# Minibinder contacts with a bacterial DNA repair methyltransferase

The binder covered a surface of methylated-DNA--protein-cysteine methyltransferase made up of the target's N-terminal strands, their adjoining loops and nearby helices. The 87-residue minibinder met this surface with two helices and an intervening strand. All structures and changes in binding were computational predictions, and none was measured in the laboratory.

Target sequence: MRIWGLTSSILGVEFGMGEVTIGHDSVPEILLVCRSQLDAYFRDKKQIFDLRLEPRGTPFQLKVWQELLRIPYGETRSYTDVARKIGNAQAARAVGLANARNPISIIIPCHRVLGKKGALVGYGGELWRKQWLLDHERR

Starting binder: RREREELEEKAKAEFNEYLRKQFKEREETRRKMIEEFKKNGDPNEKVYFVEADDREYIAGMFRRFLREAEKRFDDDDDDDDDELRAQ

Predicted starting complex, target first:
């Protein structure tokens, strides 16, 4: 899993293929702290992420991602719930699109948002990733 | 048992292809983000990378992927397009 960012903020978390670090001799401490918090999350410990995040996106995307950050560990919301909280109850589809564009996987908990009836939507066949993260959190 | 091993090998190949596609798509998105950042931001700001251990996460996803593949193999051909397979 690849973490990238600036000297004082996290920009992204994604799958990594073990590519060479673009940086130099050392990396900013915030990336090492991020790695440590992700390690704790995967070790089956409840983890509250405490990091400065700077996701880049449209103003609407930023509103969605900020609302996702308020969803507690082990809880879920619907796309309609999120749309309502950001002041546009009719924007559930657009919320789903913004949720799929989340640049900081796991830490911005897009996996905690479900479709109607608790369905896993918005992942063109990648439901296993979302389901695994939800199952992991319910332990 | 032999059939089980063949199913598992096929599922592993499909899962690895899924990971490769996801990695390529995210790499492209990240590259574009960095281009925009450098274009519109502080040219002296460096972007840094760290690898995190995701072995349990990957293994867990594969086990889930395999379980879904086994359902399709054993169960049926019910091809209703449903994002609700997890229910």
């Amino acid at each position: 899993m690849r973490i990238w960012g600036l000297t004082s903020s996290i920009l992204g978390v994604e799958f990594g293929m073990g590519e060479v670090t673009i940086g130099h001799d050392s990396v900013p401490e915030i990336l090492l702290v991020c790695r440590s918090q992700l390690d704790a999350y995967f070790r089956d410990k409840k983890q509250i992420f405490d990091l400065r995040l700077e996701p880049r996106g449209t103003p609407f995307q930023l509103k969605v991602w900020q609302e996702l950050l308020r969803i507690p560990y082990g809880e879920t919301r619907s796309y309609t719930d999120v749309a309502r909280k950001i002041g546009n109850a009719q924007a559930a589809r657009a919320v789903g699109l913004a949720n799929a564009r989340n640049p900081i996987s796991i830490i911005i908990p897009c996996h905690r948002v479900l479709g109607k009836k608790g369905a896993l939507v918005g992942y063109g066949g990648e439901l296993w990733r979302k389901q695994w993260l939800l199952d992991h959190e319910r332990r | 048992r032999r059939e089980r091993e063949e199913l598992e090998e096929k599922a592993k190949a499909e899962f690895n292809e899924y990971l490769r596609k996801q990695f390529k798509e995210r790499e492209e998105t990240r590259r574009k983000m960095i281009e925009e950042f450098k274009k519109n931001g502080d040219p002296n700001e460096k972007v840094y990378f760290v690898e995190a251990d995701d072995r349990e996460y990957i293994a867990g996803m594969f086990r889930r992927f395999l379980r879904e593949a086994e359902k399709r193999f054993d169960d049926d051909d019910d091809d209703d397009d449903d994002e609700l397979r997890a229910q």

Each variant was compared with the parent, the best design up to that point, and its edits were carried forward only where stated. Edited residues always belong to the binder, and target residues are identified as such.

## The first helix

The first edit put alanine in place of Arg26, and the predicted outcome for binding was no change. The arginine had rested against target Glu14 while lying near the like charge of target Arg129. Alanine only grazed target Glu14 and Phe15, so the loss of packing may have been offset by relief from repulsion.

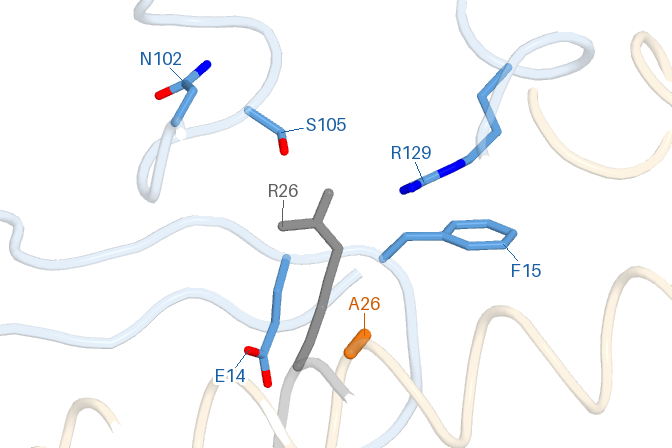
Alanine in place of Arg26 near target Glu14, Phe15 and Arg129, with the old side chain gray, the new one orange and target residues blue. In every panel, a dashed line is a polar contact in that particular model; the description keeps to bonds found in a majority of the models.

With arginine in place of Thr29, the binder's modelled hold was neither tighter nor looser. The threonine had made no lasting contact with the target. Arginine brought a positive charge close to target Arg101, with no evident penalty and no favorable pairing.

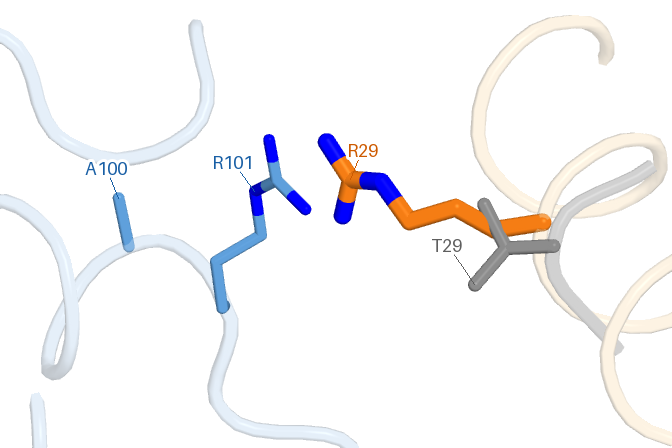
Arginine in place of Thr29, with target Ala100 and Arg101.

## The second helix

The variant with valine in place of Leu84 was classed as neutral for predicted affinity. Neither side chain engaged the target from this position at the far end of the second helix. A salt bridge appeared elsewhere, between binder Lys46 and target Asp25, but brought no discernible benefit.

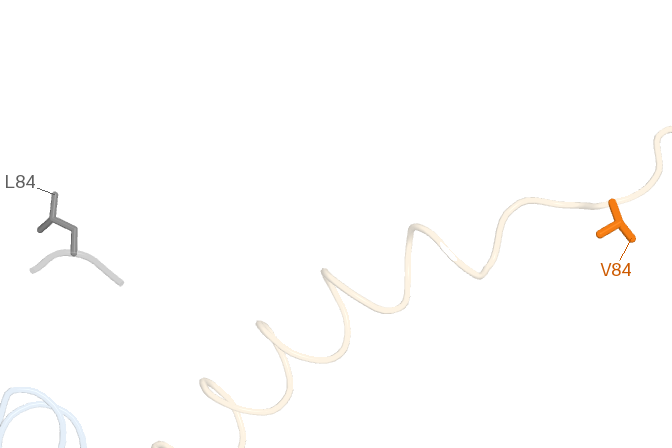
Valine in place of Leu84, with the old binder laid onto the new pose and no target residue close enough to be drawn.

Glutamine in place of Tyr57, with isoleucine in place of Arg85, amounted to a neutral pair of edits for predicted binding. The tyrosine had occupied a largely hydrophobic pocket lined by target Met1, Phe15, Phe42, Arg129, Trp132 and Leu133. Glutamine still reached the three aromatic residues, which may have been sufficient. Position 85 stayed out of the interface.

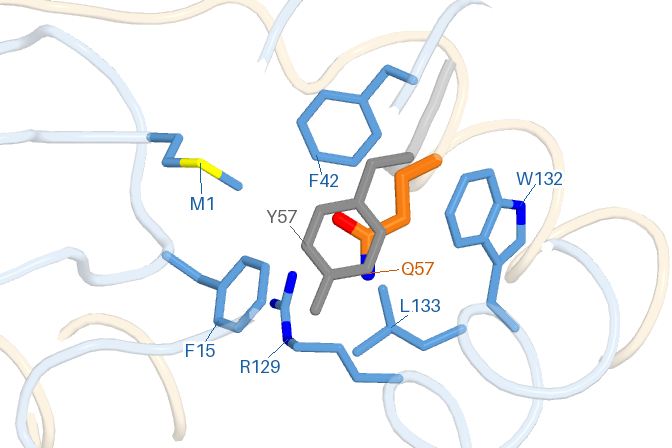
Glutamine in place of Tyr57, among target Met1, Phe15, Phe42, Arg129, Trp132 and Leu133.

When isoleucine was put in place of Phe65, the computed outcome was a decline in binding. The phenylalanine had lain against target Trp128, whereas the variant could not be placed reliably on the target. Isoleucine is also hydrophobic, but its shorter, beta-branched side chain may have fitted the indole ring poorly.

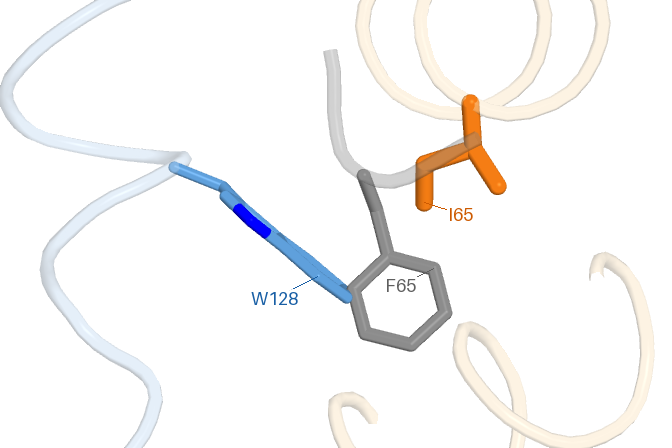
Isoleucine in place of Phe65, beside target Trp128.

Aspartate in place of Phe23 and asparagine in place of Tyr57 together loosened the predicted hold. Phe23, on the first helix, had covered target Phe15, Gly16 and Met17, and Tyr57 had filled the neighboring pocket. No dependable pose emerged. A charge against the loop or a short amide in the pocket could each have been responsible.

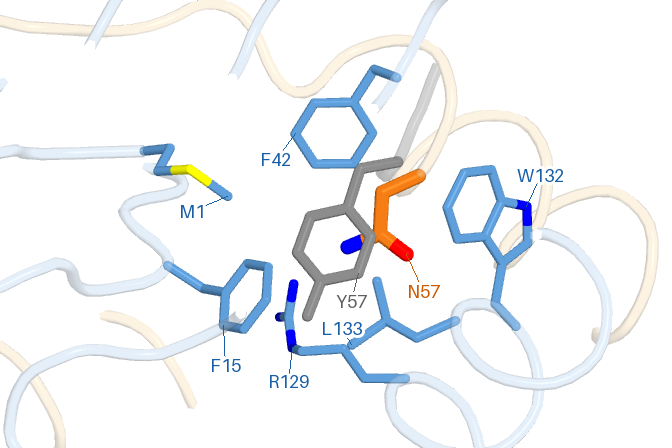
Asparagine in place of Tyr57, with target Met1, Phe15, Phe42, Arg129, Trp132 and Leu133.

## The strand and its surroundings

The variant carrying aspartate in place of Ala52 and leucine in place of Ile58 was classed as strongly reducing predicted affinity. Ala52, in the binder's strand, had formed a backbone hydrogen bond with target Met1, while Ile58 had touched target Phe15. The new pose was uncertain. Burying a carboxylate beside the paired strands seemed the likelier cost, although the edits were not separated.

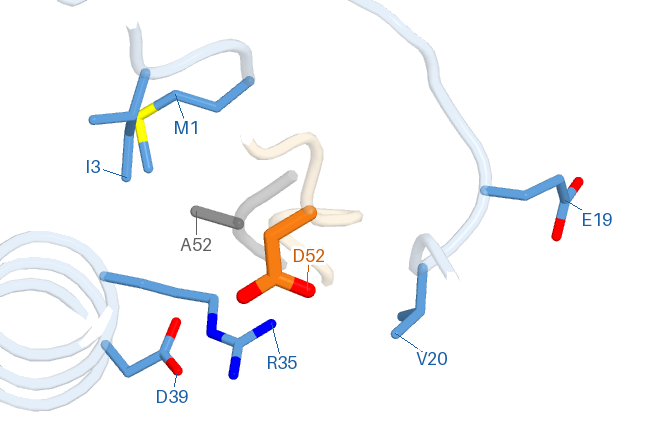
Aspartate in place of Ala52, near target Met1, Ile3, Arg35 and Asp39.

Tyrosine in place of Val47, with threonine in place of Ala86, represented a downgrade in modelled binding. Val47, just before the strand, had brushed target Trp4, Gly5 and Leu6, and Ala86 had no stable contact. The variant lacked a well-defined binding position, perhaps because the large ring crowded the approach to the strand.

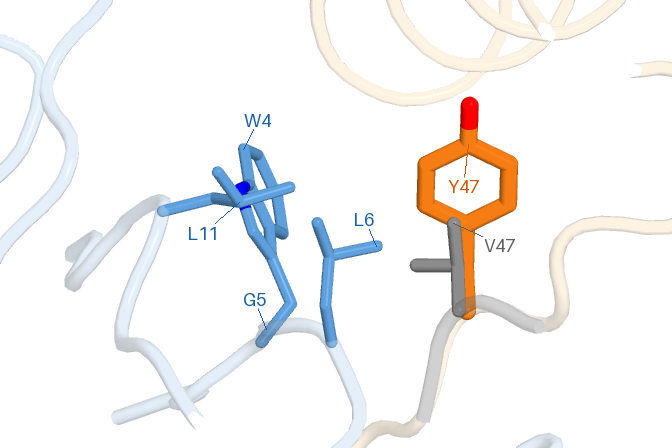
Tyrosine in place of Val47, beside target Trp4, Gly5, Leu6 and Leu11.

## The Trp128 patch and the strand's approach

Serine was put in place of Glu3 and methionine in place of Phe65, and the predicted outcome was an improvement. Position 3 stayed clear of the target. Methionine kept the contact with target Trp128, while binder Glu68 gained a hydrogen bond to that residue and binder Arg64 came against target Trp132. A flexible, unbranched chain may have adapted to the indole in a way isoleucine could not, although a contribution from serine was not excluded. This variant became the parent.

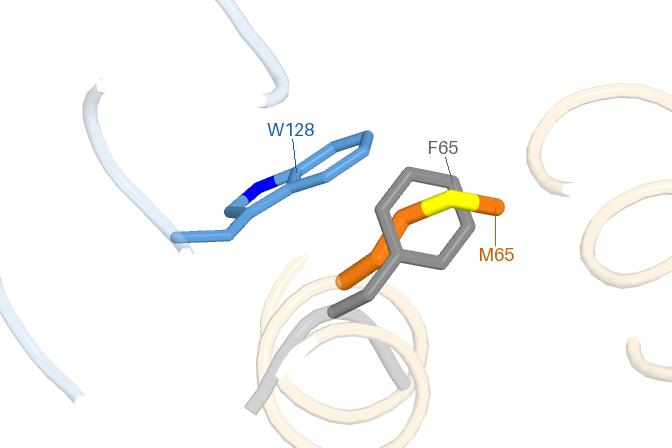
Methionine in place of Phe65, beside target Trp128.

Glutamate in place of Met33 and methionine in place of Lys46 gave a looser computed hold. Met33, on the first helix, had packed against target Trp4 and Arg56, whereas glutamate scarcely reached the tryptophan. Met46, in the loop before the strand, found target His24, but the contacts just gained by binder Arg64 and Glu68 disappeared. A charge beside target Trp4 may have been unfavorable, though neither edit was tested alone.

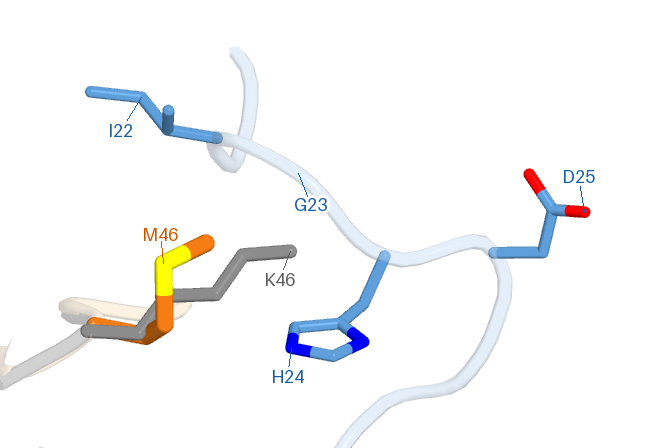
Methionine in place of Lys46, near target Ile22, Gly23, His24 and Asp25.

The variant with aspartate in place of Glu45 and glycine in place of Asp53 was classed as sharply lowering predicted affinity. These loop residues flanked the strand, Glu45 leaning on target Leu6 and Asp53 lightly touching target Asp39 and Phe42. No reliable complex was obtained. Such modest contacts hardly explained so large a loss, and added flexibility from glycine was one possible cause.

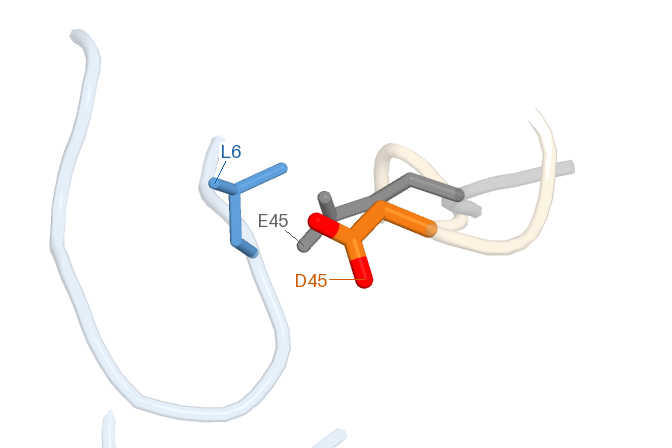
Aspartate in place of Glu45, beside target Leu6.

Tryptophan in place of Tyr48, combined with phenylalanine in place of Tyr57, counted as a downgrade in expected binding. Trp48 preserved the strand's backbone hydrogen bond to target Gly5 and extended its packing to target Ser26 and Val27. Phe57 retained the pocket contacts except target Met1, while binder Leu19 and Gln22 lost touch with target Phe15. Broader coverage beside the strand apparently did not compensate for these losses.

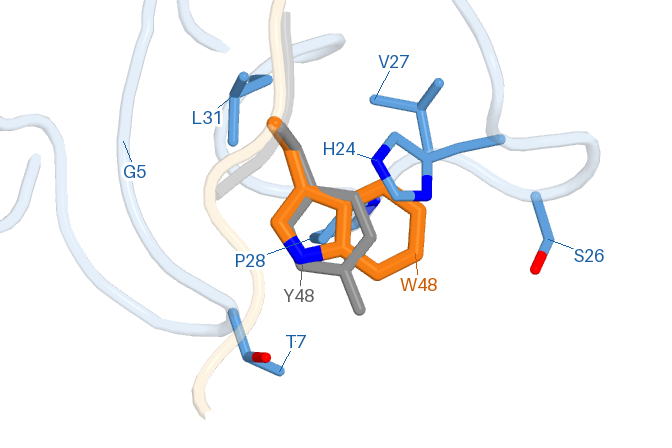
Tryptophan in place of Tyr48, near target Gly5, Ser26, Val27, Pro28 and Leu31.

## The helical contacts and the aromatic pocket

Asparagine was put in place of Arg64, and the modelled outcome was better binding. The arginine had lain along target Gln131 and Trp132 and formed a salt bridge with target Asp135. Asparagine gave up that bridge but hydrogen-bonded to the backbone of target Trp128, packing against it and target Gln131. A short amide with a backbone partner may have been worth more than a flexible ion pair. The edit was carried forward.

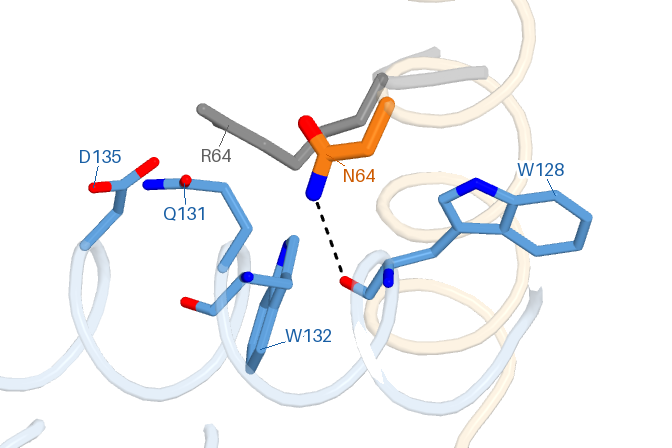
Asparagine in place of Arg64, with target Trp128, Gln131, Trp132 and Asp135.

With glycine in place of Glu25, the predicted hold was looser. Neither residue made a persistent contact with the target, so the interface offered no explanation. Glycine favors helices poorly and may have destabilized the first helix.

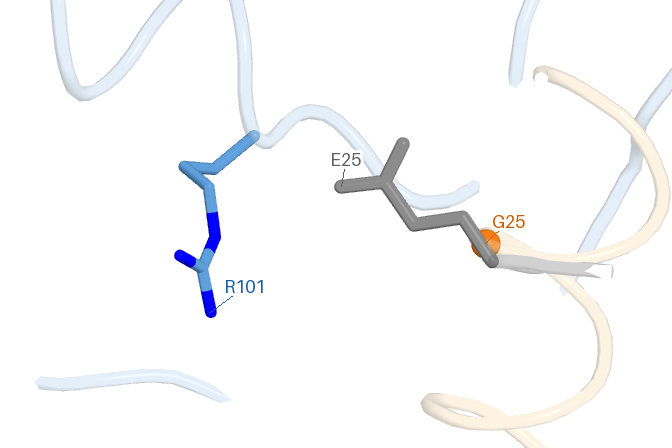
Glycine in place of Glu25, with target Arg101.

The variant with alanine in place of Met33 and valine in place of Ala52 was classed as neutral in computed affinity. Ala33 still met target Trp4 and also touched target Arg56. Val52 kept the backbone bond to target Met1 and added packing on target Met1, Ile3, Leu38 and Phe42, while binder Val50 and Glu51 each lost a contact. Both positions appeared to tolerate small nonpolar side chains, whereas the variants with acids there had fared worse.

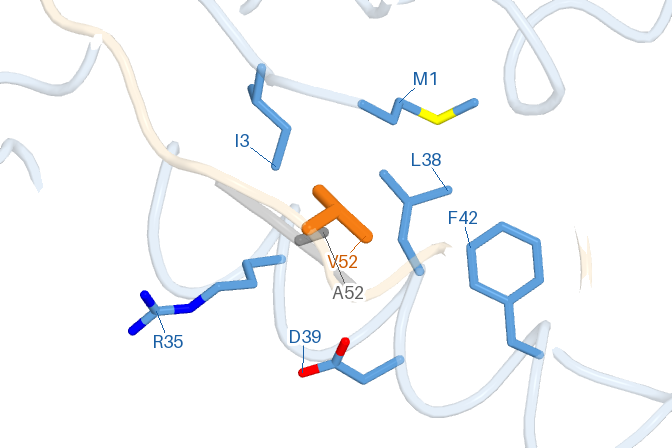
Valine in place of Ala52, among target Met1, Ile3, Arg35, Leu38, Asp39 and Phe42.

## The surface around target Phe15

Tryptophan in place of Tyr18, with alanine in place of Phe23, amounted to an upgrade in predicted binding. Trp18 kept the tyrosine's contacts with target Phe15 and Gly125, but not its packing on target Trp128 or its hydrogen bond to target Arg129. In this parent, Phe23 had touched only target Gly18, whereas Ala23 lay against target Phe15, Gly16 and Met17. Binder Tyr57 also reached target Ile106. The small, uncharged alanine may have let the first helix settle onto the loop, but the gain belonged to the pair, and both edits were retained.

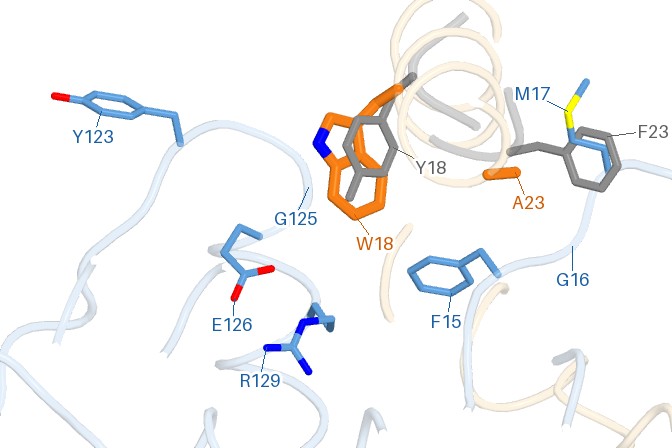
Tryptophan in place of Tyr18 and alanine in place of Phe23, near target Phe15, Gly16, Met17, Gly125 and Arg129.

Tryptophan was put in place of Met61 and histidine in place of Arg63, and the computed outcome was a steep decline in binding. Trp61 kept the methionine's contacts with target Phe15 and Arg129 but exchanged target Trp128 for Trp132. His63 lost the arginine's slight contact with target Trp132. Binder Trp18, Leu19 and Ala23 all came away from target Phe15, suggesting that the bulky indole displaced the first helix.

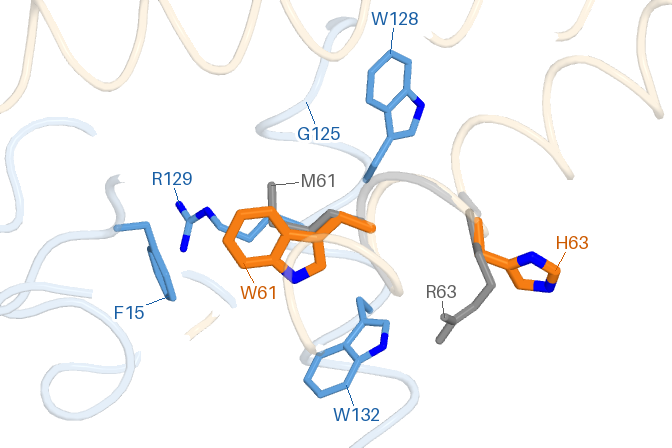
Tryptophan in place of Met61 and histidine in place of Arg63, with target Phe15, Gly125, Trp128, Arg129 and Trp132.

Aspartate in place of Glu27 and threonine in place of Tyr57 left the modelled hold much looser. Glu27 had only skimmed target Glu14 and Met17, whereas Asp27 sat near the like charges of target Glu14 and Glu19. Threonine reached just Phe15 and Trp132 in the target's pocket, and the first helix again lost its packing on target Phe15. Repulsion and an underfilled pocket could both have contributed.

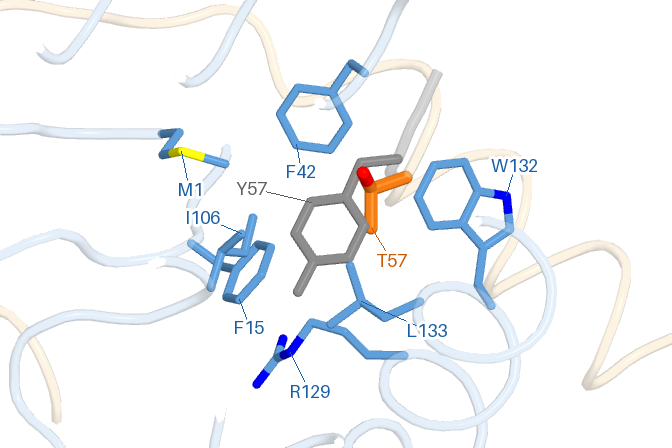
Threonine in place of Tyr57, with target Met1, Phe15, Phe42, Ile106, Arg129, Trp132 and Leu133.

The variant with glutamate in place of Lys24 and alanine in place of Arg26 was classed as reducing predicted affinity. Glu24 lost the lysine's faint contact with target Met17, while Ala26 still touched target Glu14. The first helix gained contacts with target Trp128, but binder Ala23 left target Phe15 and binder Phe37 left target Trp4. Alanine at position 26 had been neutral alone, which pointed toward the charge reversal, although the parent had since changed.

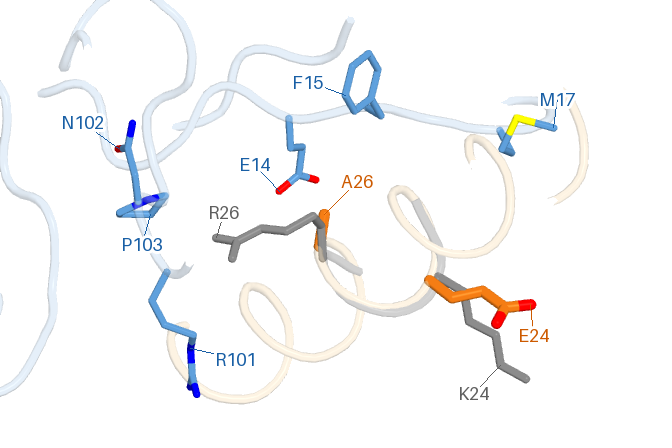
Alanine in place of Arg26 and glutamate in place of Lys24, near target Glu14, Phe15, Met17 and Arg101.

## Requirements of the target surface

The best design carried serine in place of Glu3, tryptophan in place of Tyr18, alanine in place of Phe23, asparagine in place of Arg64 and methionine in place of Phe65. Its interface was modelled with confidence, and its predicted binding was far better than that of the starting binder.

Final binder: RRSREELEEKAKAEFNEWLRKQAKEREETRRKMIEEFKKNGDPNEKVYFVEADDREYIAGMFRNMLREAEKRFDDDDDDDDDELRAQ

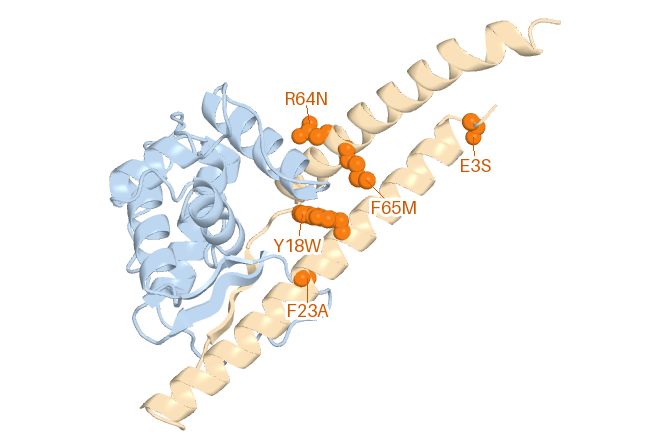
The whole final complex, with the target pale blue, the binder pale orange and side chains that differ from the start as orange spheres.

The predictions favored a strand paired with the target's N-terminus, through backbone bonds from binder Tyr48, Val50 and Ala52 to target Gly5, Ile3 and Met1. Nonpolar binder residues at 33, 34, 37, 47 and 49 covered target Trp4, and binder Arg30 and Glu51 paired with target Glu14 and Arg2, respectively.

Target Phe15 was enclosed by binder Trp18, Leu19, Ala23, Ile58 and Met61, together with Tyr57 in the adjoining pocket. Tyrosine remained the choice there, although glutamine was tolerated. At target Trp128, the models favored a short amide at binder position 64 and flexible methionines at 61 and 65.

The predictions argued against isoleucine at binder position 65 and glycine within the first helix. Less certainly, because the edits came in pairs, they disfavored new acids at 23, 24, 33 and 52, shortened acids at 27 and 45, glycine at 53, short polar residues at 57, and large rings at 47 and 61.